Shaping a nanobody against an ABM domain protein from Rotaria

The target was an ABM domain-containing protein from Rotaria, with this sequence: MTESDIHYIVDIYIKLESVEKVRAMLLKIVQDSRNQDGCMEYELFENLNDQSNFMFIETWGNEAAFENHSQSDHIQQASLDINSYLAKATDIKRYKYLKIPSKQLNTRNKSRFCTLF

The starting design was a nanobody of 124 residues: QVQLVESGGGLVQAGDSLTLSCAASGRTFSDYMMGWFRQHPGKEREFVASISRRGGSTYYADSVKGRFTISRDDVKNMVYLQMNSLKPEDTAVYYCAALQIEVSPERYSINIYWGQGTQVTVSS

Modelled complex:
Amino acid sequence: MTESDIHYIVDIYIKLESVEKVRAMLLKIVQDSRNQDGCMEYELFENLNDQSNFMFIETWGNEAAFENHSQSDHIQQASLDINSYLAKATDIKRYKYLKIPSKQLNTRNKSRFCTLF
Amino acid sequence: QVQLVESGGGLVQAGDSLTLSCAASGRTFSDYMMGWFRQHPGKEREFVASISRRGGSTYYADSVKGRFTISRDDVKNMVYLQMNSLKPEDTAVYYCAALQIEVSPERYSINIYWGQGTQVTVSS
């Protein structure tokens, strides 16, 4: 991943009684989106502490690629299909990757273990 | 915002055809995905058909595939639902819908604007 890439966290909240049927719809969004121009990463996650919550992690090469994705026919149709099952508004946050400075890489960042703080 | 007015409903016999129309007013009609939903007595509103902005893609519920055709005229700001081979189970109030997706770096929102509905009754 590069400094120019933009990372999106998309949280979606589904009515508990509808979670099972909606999961398949969300997985289809992943399948249909991964091959779109500018898509670097497109993954779906379930929140282990909140069964209503699914999260997409998306990486796009630029903001225009994300905007074209959001306006694509399959996303608009999926949005229409899922709308009645939403428990609350969808949330989108965008992030830039923060690279560890090369000086610190030489001394620390080859470890595979996390430090808890 | 957009206002939608459906027309063309009525009483027909099984096997007949009927065309529903939806007149849209407001800005930028061509930027909305348009759709038709229906509501059977005592039930939730269900998806029938949709058409993408500018008409590139259409989608249909399995129960109407092959019998119903959605179309749009962006010059006249009209959406149509051609219903062929009508069945008694097609009896419902039919609603026109416009989908607006707003995207910004901090927000993703979906607005659906509904018409008043038009009754379609299919007798056996």

Every structure and outcome here was computed, and no affinity was measured. Residues are numbered sequentially along each chain, not by an antibody numbering scheme.

The nanobody sat across a largely helical face of the target. Its CDR1 residue M33 rested on target Q76 and Q77, while CDR2 made hydrogen bonds to target Q71, D73 and Q77. Framework residues F37 and F47 covered target L80. CDR3 spread from target F66 to N83 and reached I92 and R94 on a strand. Each mutant was built from, and compared with, the best design so far, called the current lead.

1. The first mutant combined M33L in CDR1 with R107T in CDR3. M33 had lain against target Q76 and Q77, and R107 had only grazed target I92. The mutant was predicted to bind about as well as the starting design, which remained the lead. L33 kept the methionine's contacts and added target L80, while T107 stayed at the margin. Binder S57 and Y108 lost their hydrogen bonds to target D73 and S79, so gains and losses may have cancelled.

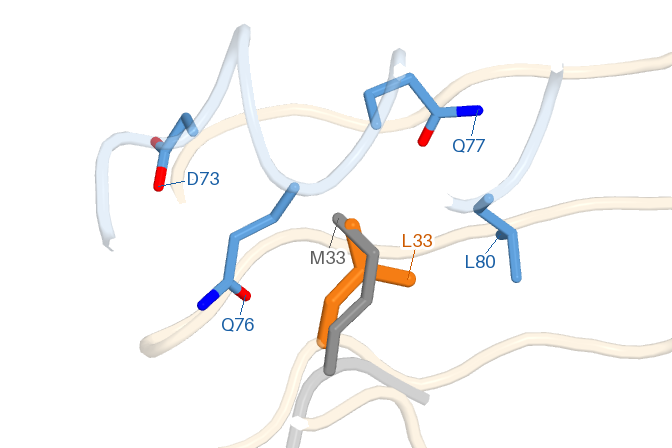
M33L near target D73, Q76, Q77 and L80, with the old side chain in gray, the new one in orange and target residues in blue. These views use one predicted model apiece and draw its polar contacts as dashes; the text follows the consensus of the predictions, so the two can differ.

2. R53T and Y59D both altered CDR2. R53 had lain against target Q71 and hydrogen-bonded to its backbone, and Y59 had rested on target Q77. With these substitutions, predicted binding went down, and neither was kept. The mutant could not be placed reliably on the target, so its contacts were unknown. Threonine may have been too short to reach Q71, or aspartate may have been repelled by target D73.

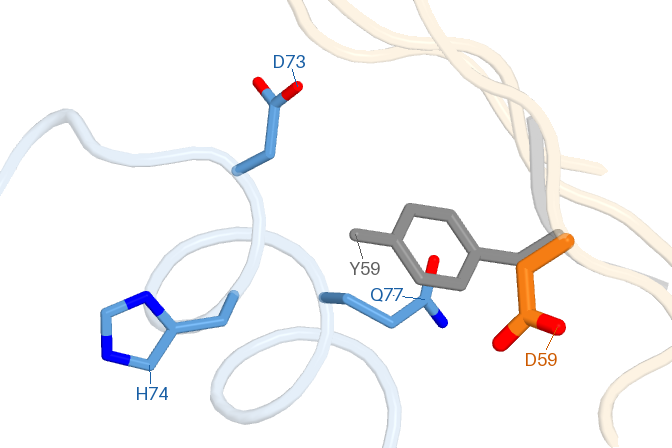
Y59D with target D73, H74 and Q77.

3. M33F put an aromatic ring in place of the CDR1 methionine that touched target Q76 and Q77. Against the current lead, predicted binding was stronger, and this mutant took over. F33 retained those partners and extended to target D73 and L80, although binder F47, S52 and S57 gave up some packing. The broad, rigid ring probably covered this stretch of helix more fully than a flexible chain could.

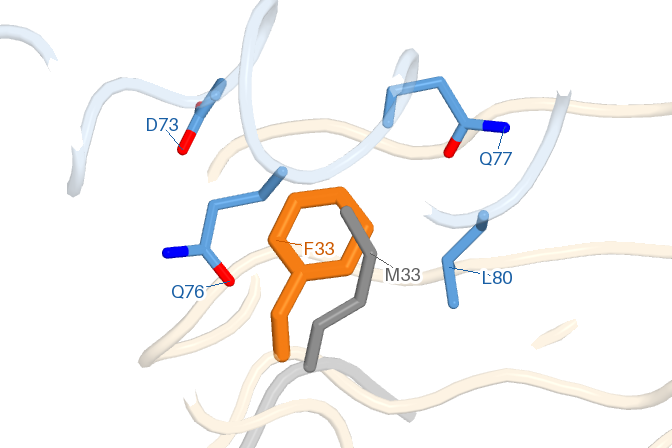
M33F with target D73, Q76, Q77 and L80.

4. L99V and Q100K changed neighboring CDR3 residues. L99 had touched target Q76, S79 and L80, whereas Q100 had no lasting contact. In silico the pair looked like an upgrade, and both were carried forward. V99 kept Q76 and L80, and K100 made no consistent contact. Elsewhere, framework E44 gained a salt bridge to target K21 and a hydrogen bond to target Y85, and binder Y59 replaced S57 as the hydrogen-bonding partner of target D73. The smaller valine may have let the nanobody settle differently, though an indirect effect of the lysine was also possible.

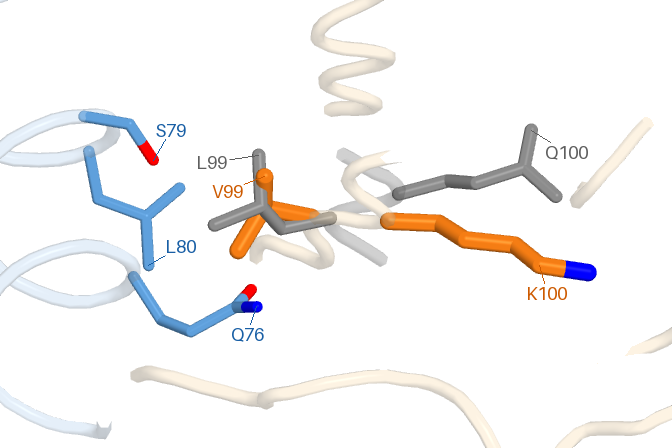
L99V and Q100K with target Q76, S79 and L80.

5. Y59F in CDR2 came with S104H in CDR3. Y59 had packed against and hydrogen-bonded to target D73, while S104 had merely brushed target E67. With both included, the nanobody was expected to underperform the current lead, so they were dropped. F59 touched target D73 and Q77 but lacked the hydroxyl for the hydrogen bond, and H104 remained peripheral. The pose shifted, taking binder F33 off target D73 and L80 and breaking the salt bridge to target K21. The missing hydroxyl was a plausible cause, but was not tested alone.

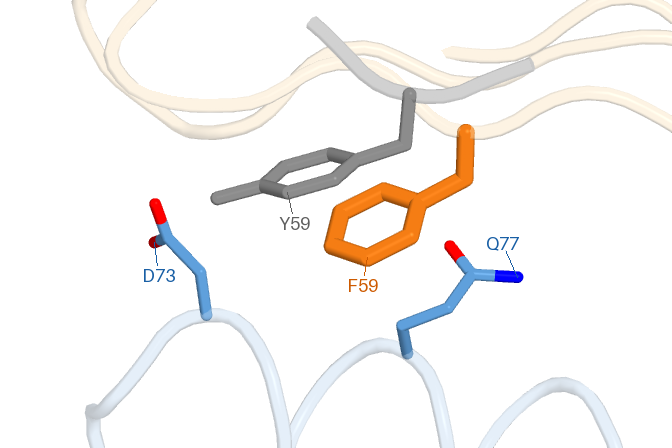
Y59F with target D73 and Q77.

6. S104R and Y108K added positive charge to CDR3. S104 had sat at the edge of target E67, and the ring of Y108 had lain on target F66, S70 and I92. The mutant showed greatly reduced predicted binding and was set aside. Both new side chains only skimmed the target near I92, and binder E44 lost target K21 and Y85. Lysine was probably a poor replacement for a ring on this largely hydrophobic patch, although the arginine may have shared the blame.

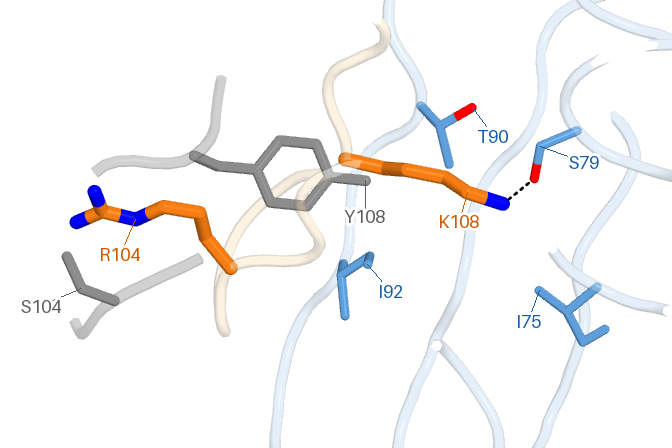
Y108K and S104R with target I75, S79, T90 and I92, the old binder laid onto the new pose.

7. E102T removed a negative charge from a CDR3 position that had no regular partner on the target. The mutant was predicted to be about as good a binder as the current lead, which stayed in place. T102 came only into glancing contact with target Q71. This side chain apparently contributed little to the interface.

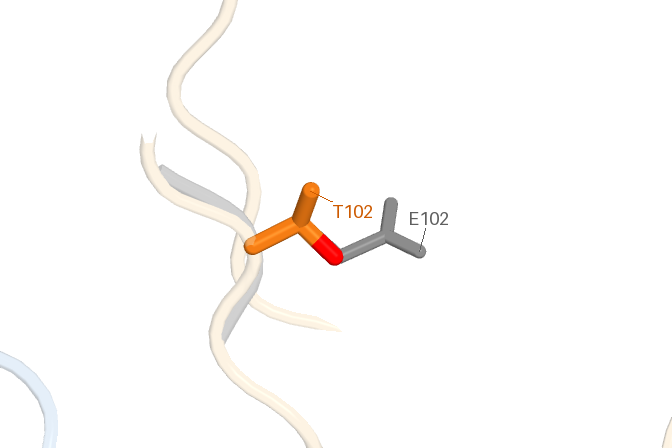
E102T, with no target residue close enough to be drawn.

8. S57T added a methyl group to a CDR2 serine that by then only grazed target D73. Computed binding went down, and the serine was retained. T57 formed a hydrogen bond to D73, but binder E44 lost target K21 and Y85, and binder R53 traded its packing on target Q71 for a backbone hydrogen bond. A local gain seemed to have been outweighed by small rearrangements across the interface.

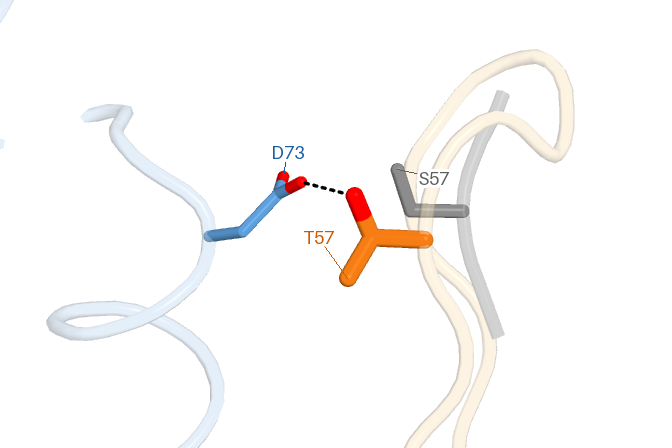
S57T with target D73.

9. P105V replaced a CDR3 proline that lay against target E63 and made a backbone hydrogen bond to target R94. Relative to the current lead, predicted binding was roughly equivalent, and the proline stayed. V105 lost the E63 contact but kept the bond to R94. This suggested that the main chain mattered more here than the proline ring.

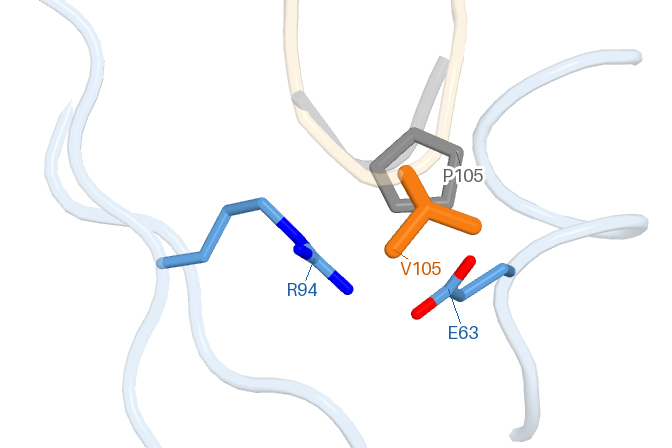
P105V with target E63 and R94.

10. V99M lengthened the CDR3 side chain that rested on target Q76 and L80. In the calculation it looked like a major downgrade, and it was discarded. M99 touched only L80, and the pose shifted. Binder F47 and S52 gained contacts, but F33 came off target L80 and E44 lost target K21 and Y85. The site probably had too little room for methionine without displacing the nanobody.

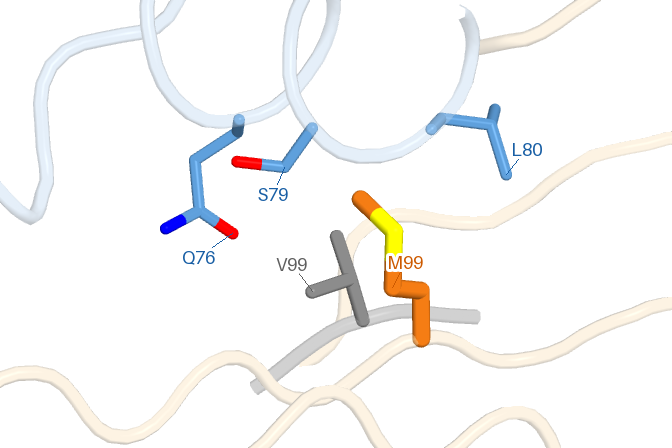
V99M with target Q76, S79 and L80.

11. I110V and I112V each trimmed a carbon from a CDR3 side chain. I110 had only brushed target S79, while I112 had packed against target S79, L80 and N83. With both included, the nanobody was expected to outbind the current lead, and it became the new one. V110 remained marginal and V112 kept just N83, while framework F37 gained target D81. Less bulk may have let the framework approach the helix more closely, though neither substitution could be credited alone.

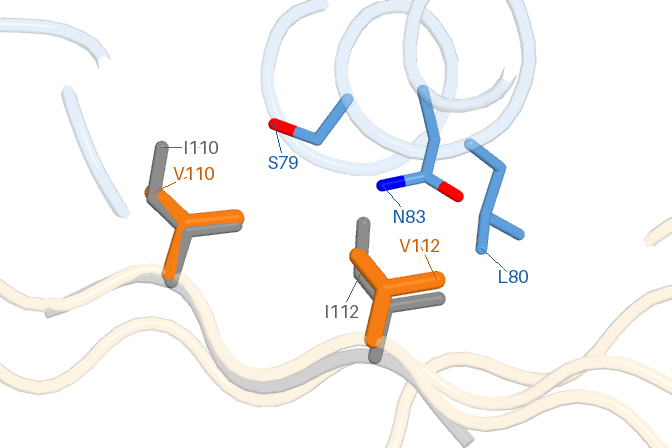
I112V and I110V with target S79, L80 and N83.

12. F33H in CDR1 was paired with V103I in CDR3. F33 had spanned target D73, Q76, Q77 and L80, and V103 had touched target F66 and E67. The mutant showed reduced binding in the model and was not kept. H33 held Q76 and hydrogen-bonded to Q77 but lost D73 and L80, while I103 exchanged F66 for target S70. The new polar bond probably could not repay the hydrophobic contacts lost at the two sites.

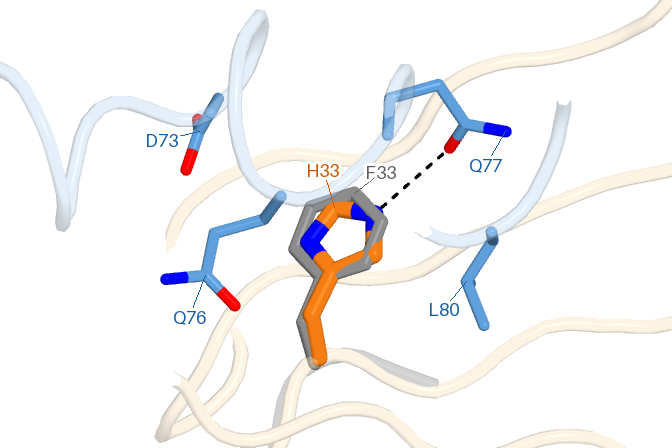
F33H with target D73, Q76, Q77 and L80.

13. I101L moved the branch point of a CDR3 residue that packed against target Q76 and made a backbone hydrogen bond to target Q71. The mutant was predicted to be a worse binder than the current lead, so isoleucine stayed. L101 lost both interactions and touched target S70 instead, and binder V103 and P105 came away from target F66 and E63. Isoleucine branches close to the backbone, which may have helped hold the loop in shape.

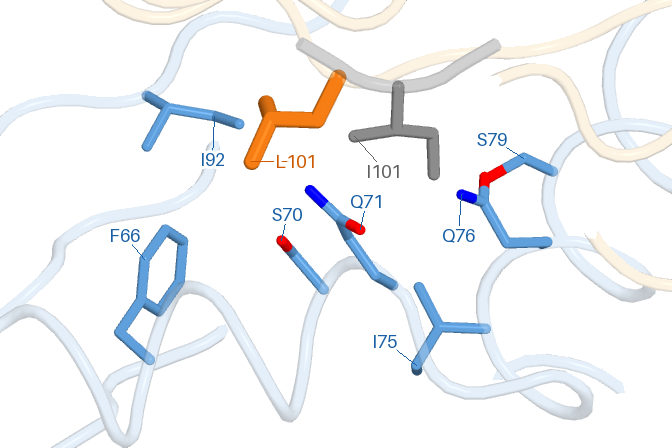
I101L with target F66, S70, Q71, I75, Q76, S79 and I92.

14. S52A in CDR2 and S104G in CDR3 replaced serines that only skimmed target D73 and E67, respectively. Predicted binding fell sharply, and both were rejected. A52 still grazed D73, and G104 had no persistent contact. Binder R53 lost its hydrogen bond to target Q71, and F37 and P105 lost target D81 and E63. The serines' own contacts did not explain so large a drop, but they may have supported their loops, and glycine would have added flexibility.

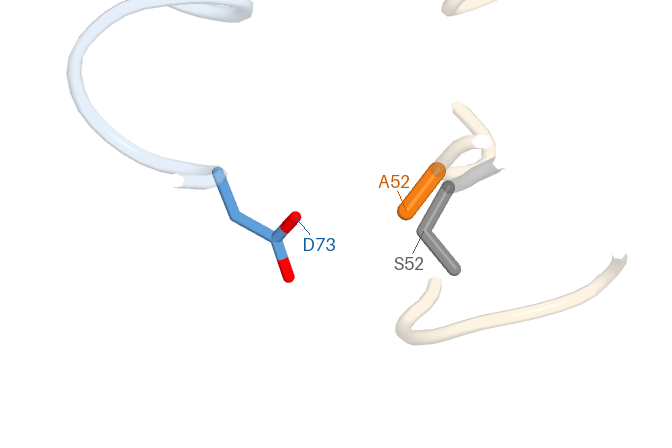
S52A with target D73.

15. V99L restored the original CDR3 leucine, alongside E102P. V99 had lain on target Q76 and L80, and E102 had stayed clear of the target. Compared with the current lead, computed binding was much weaker, and the lead was unchanged. L99 regained target S79 and P102 grazed target Q71, but binder R53, V103 and P105 lost packing on target Q71, F66 and E63. Extra bulk at 99 would fit the V99M result, though proline could also have distorted the loop.

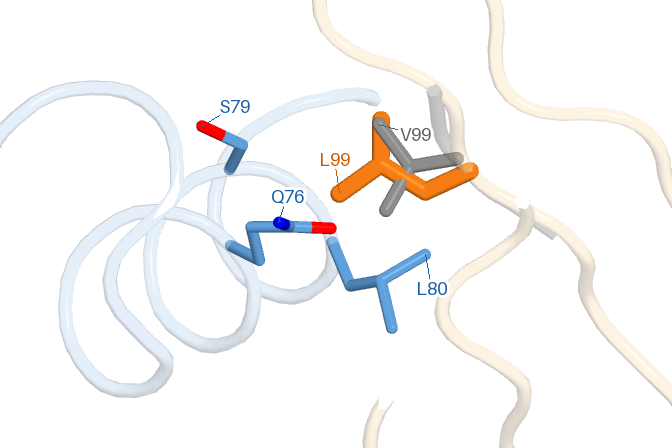
V99L with target Q76, S79 and L80.

16. F33L in CDR1 and V112A in CDR3 both shrank hydrophobic side chains. F33 had covered target D73, Q76, Q77 and L80, and V112 had rested on target N83. In silico this looked like a large downgrade, and neither was adopted. L33 kept only Q76 and Q77, while A112 hardly reached L80 or N83. New packing by binder I101 and W114 apparently did not compensate. Losing the ring was a likely contributor, given mutant 3, but the alanine's share was unknown.

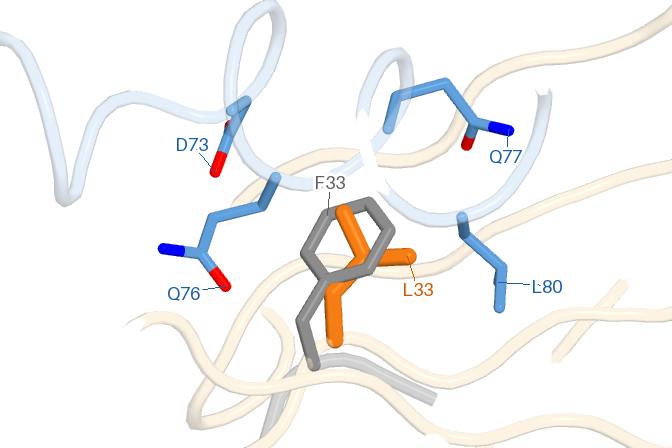
F33L with target D73, Q76, Q77 and L80.

The best design overall was mutant 11, carrying M33F, L99V, Q100K, I110V and I112V. It had a confidently modelled interface and was predicted to bind far better than the starting design.

Its sequence was: QVQLVESGGGLVQAGDSLTLSCAASGRTFSDYFMGWFRQHPGKEREFVASISRRGGSTYYADSVKGRFTISRDDVKNMVYLQMNSLKPEDTAVYYCAAVKIEVSPERYSVNVYWGQGTQVTVSS

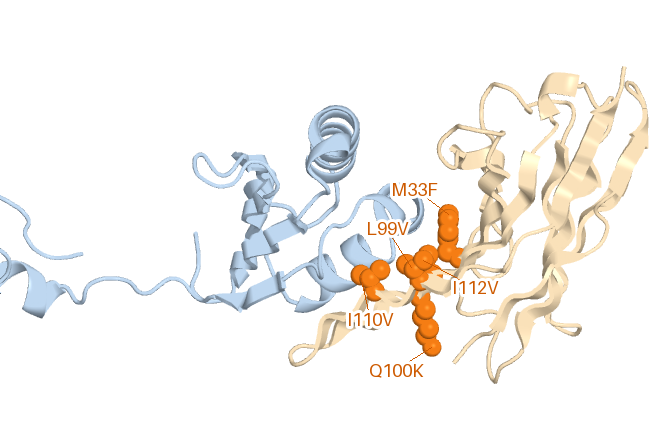
The whole final complex, with the target in pale blue, the binder in pale orange and side chains that differ from the start as orange spheres.

At the center of the interface, the predictions favored a hydrophobic cover over target Q76, Q77 and L80. This meant a phenylalanine ring at binder position 33, a compact valine at 99 and isoleucine at 101, flanked by framework F37 and F47. Valines at 110 and 112 were favored as a pair. The best design also covered target F66 with V103 and Y108, the latter reaching target I92.

Around that center, the favored design placed polar partners: binder R53 at target Q71, Y59 at target D73, S50 at target Q77, E44 at target K21 and Y85, and W114 at target N83. Backbone hydrogen bonds tied binder positions 101 and 105 to target Q71 and R94. Threonine at 102 and valine at 105 made little predicted difference.

The predictions argued against methionine at binder position 99, leucine at 101 and threonine at 57. With less certainty, since these changes came in pairs, they also discouraged giving up the ring at 108, replacing R53 or Y59, putting proline at 102, or stripping down the serines at 52 and 104. Overall, they favored side chains sized to let the whole nanobody sit well, even over ones that made an extra local contact.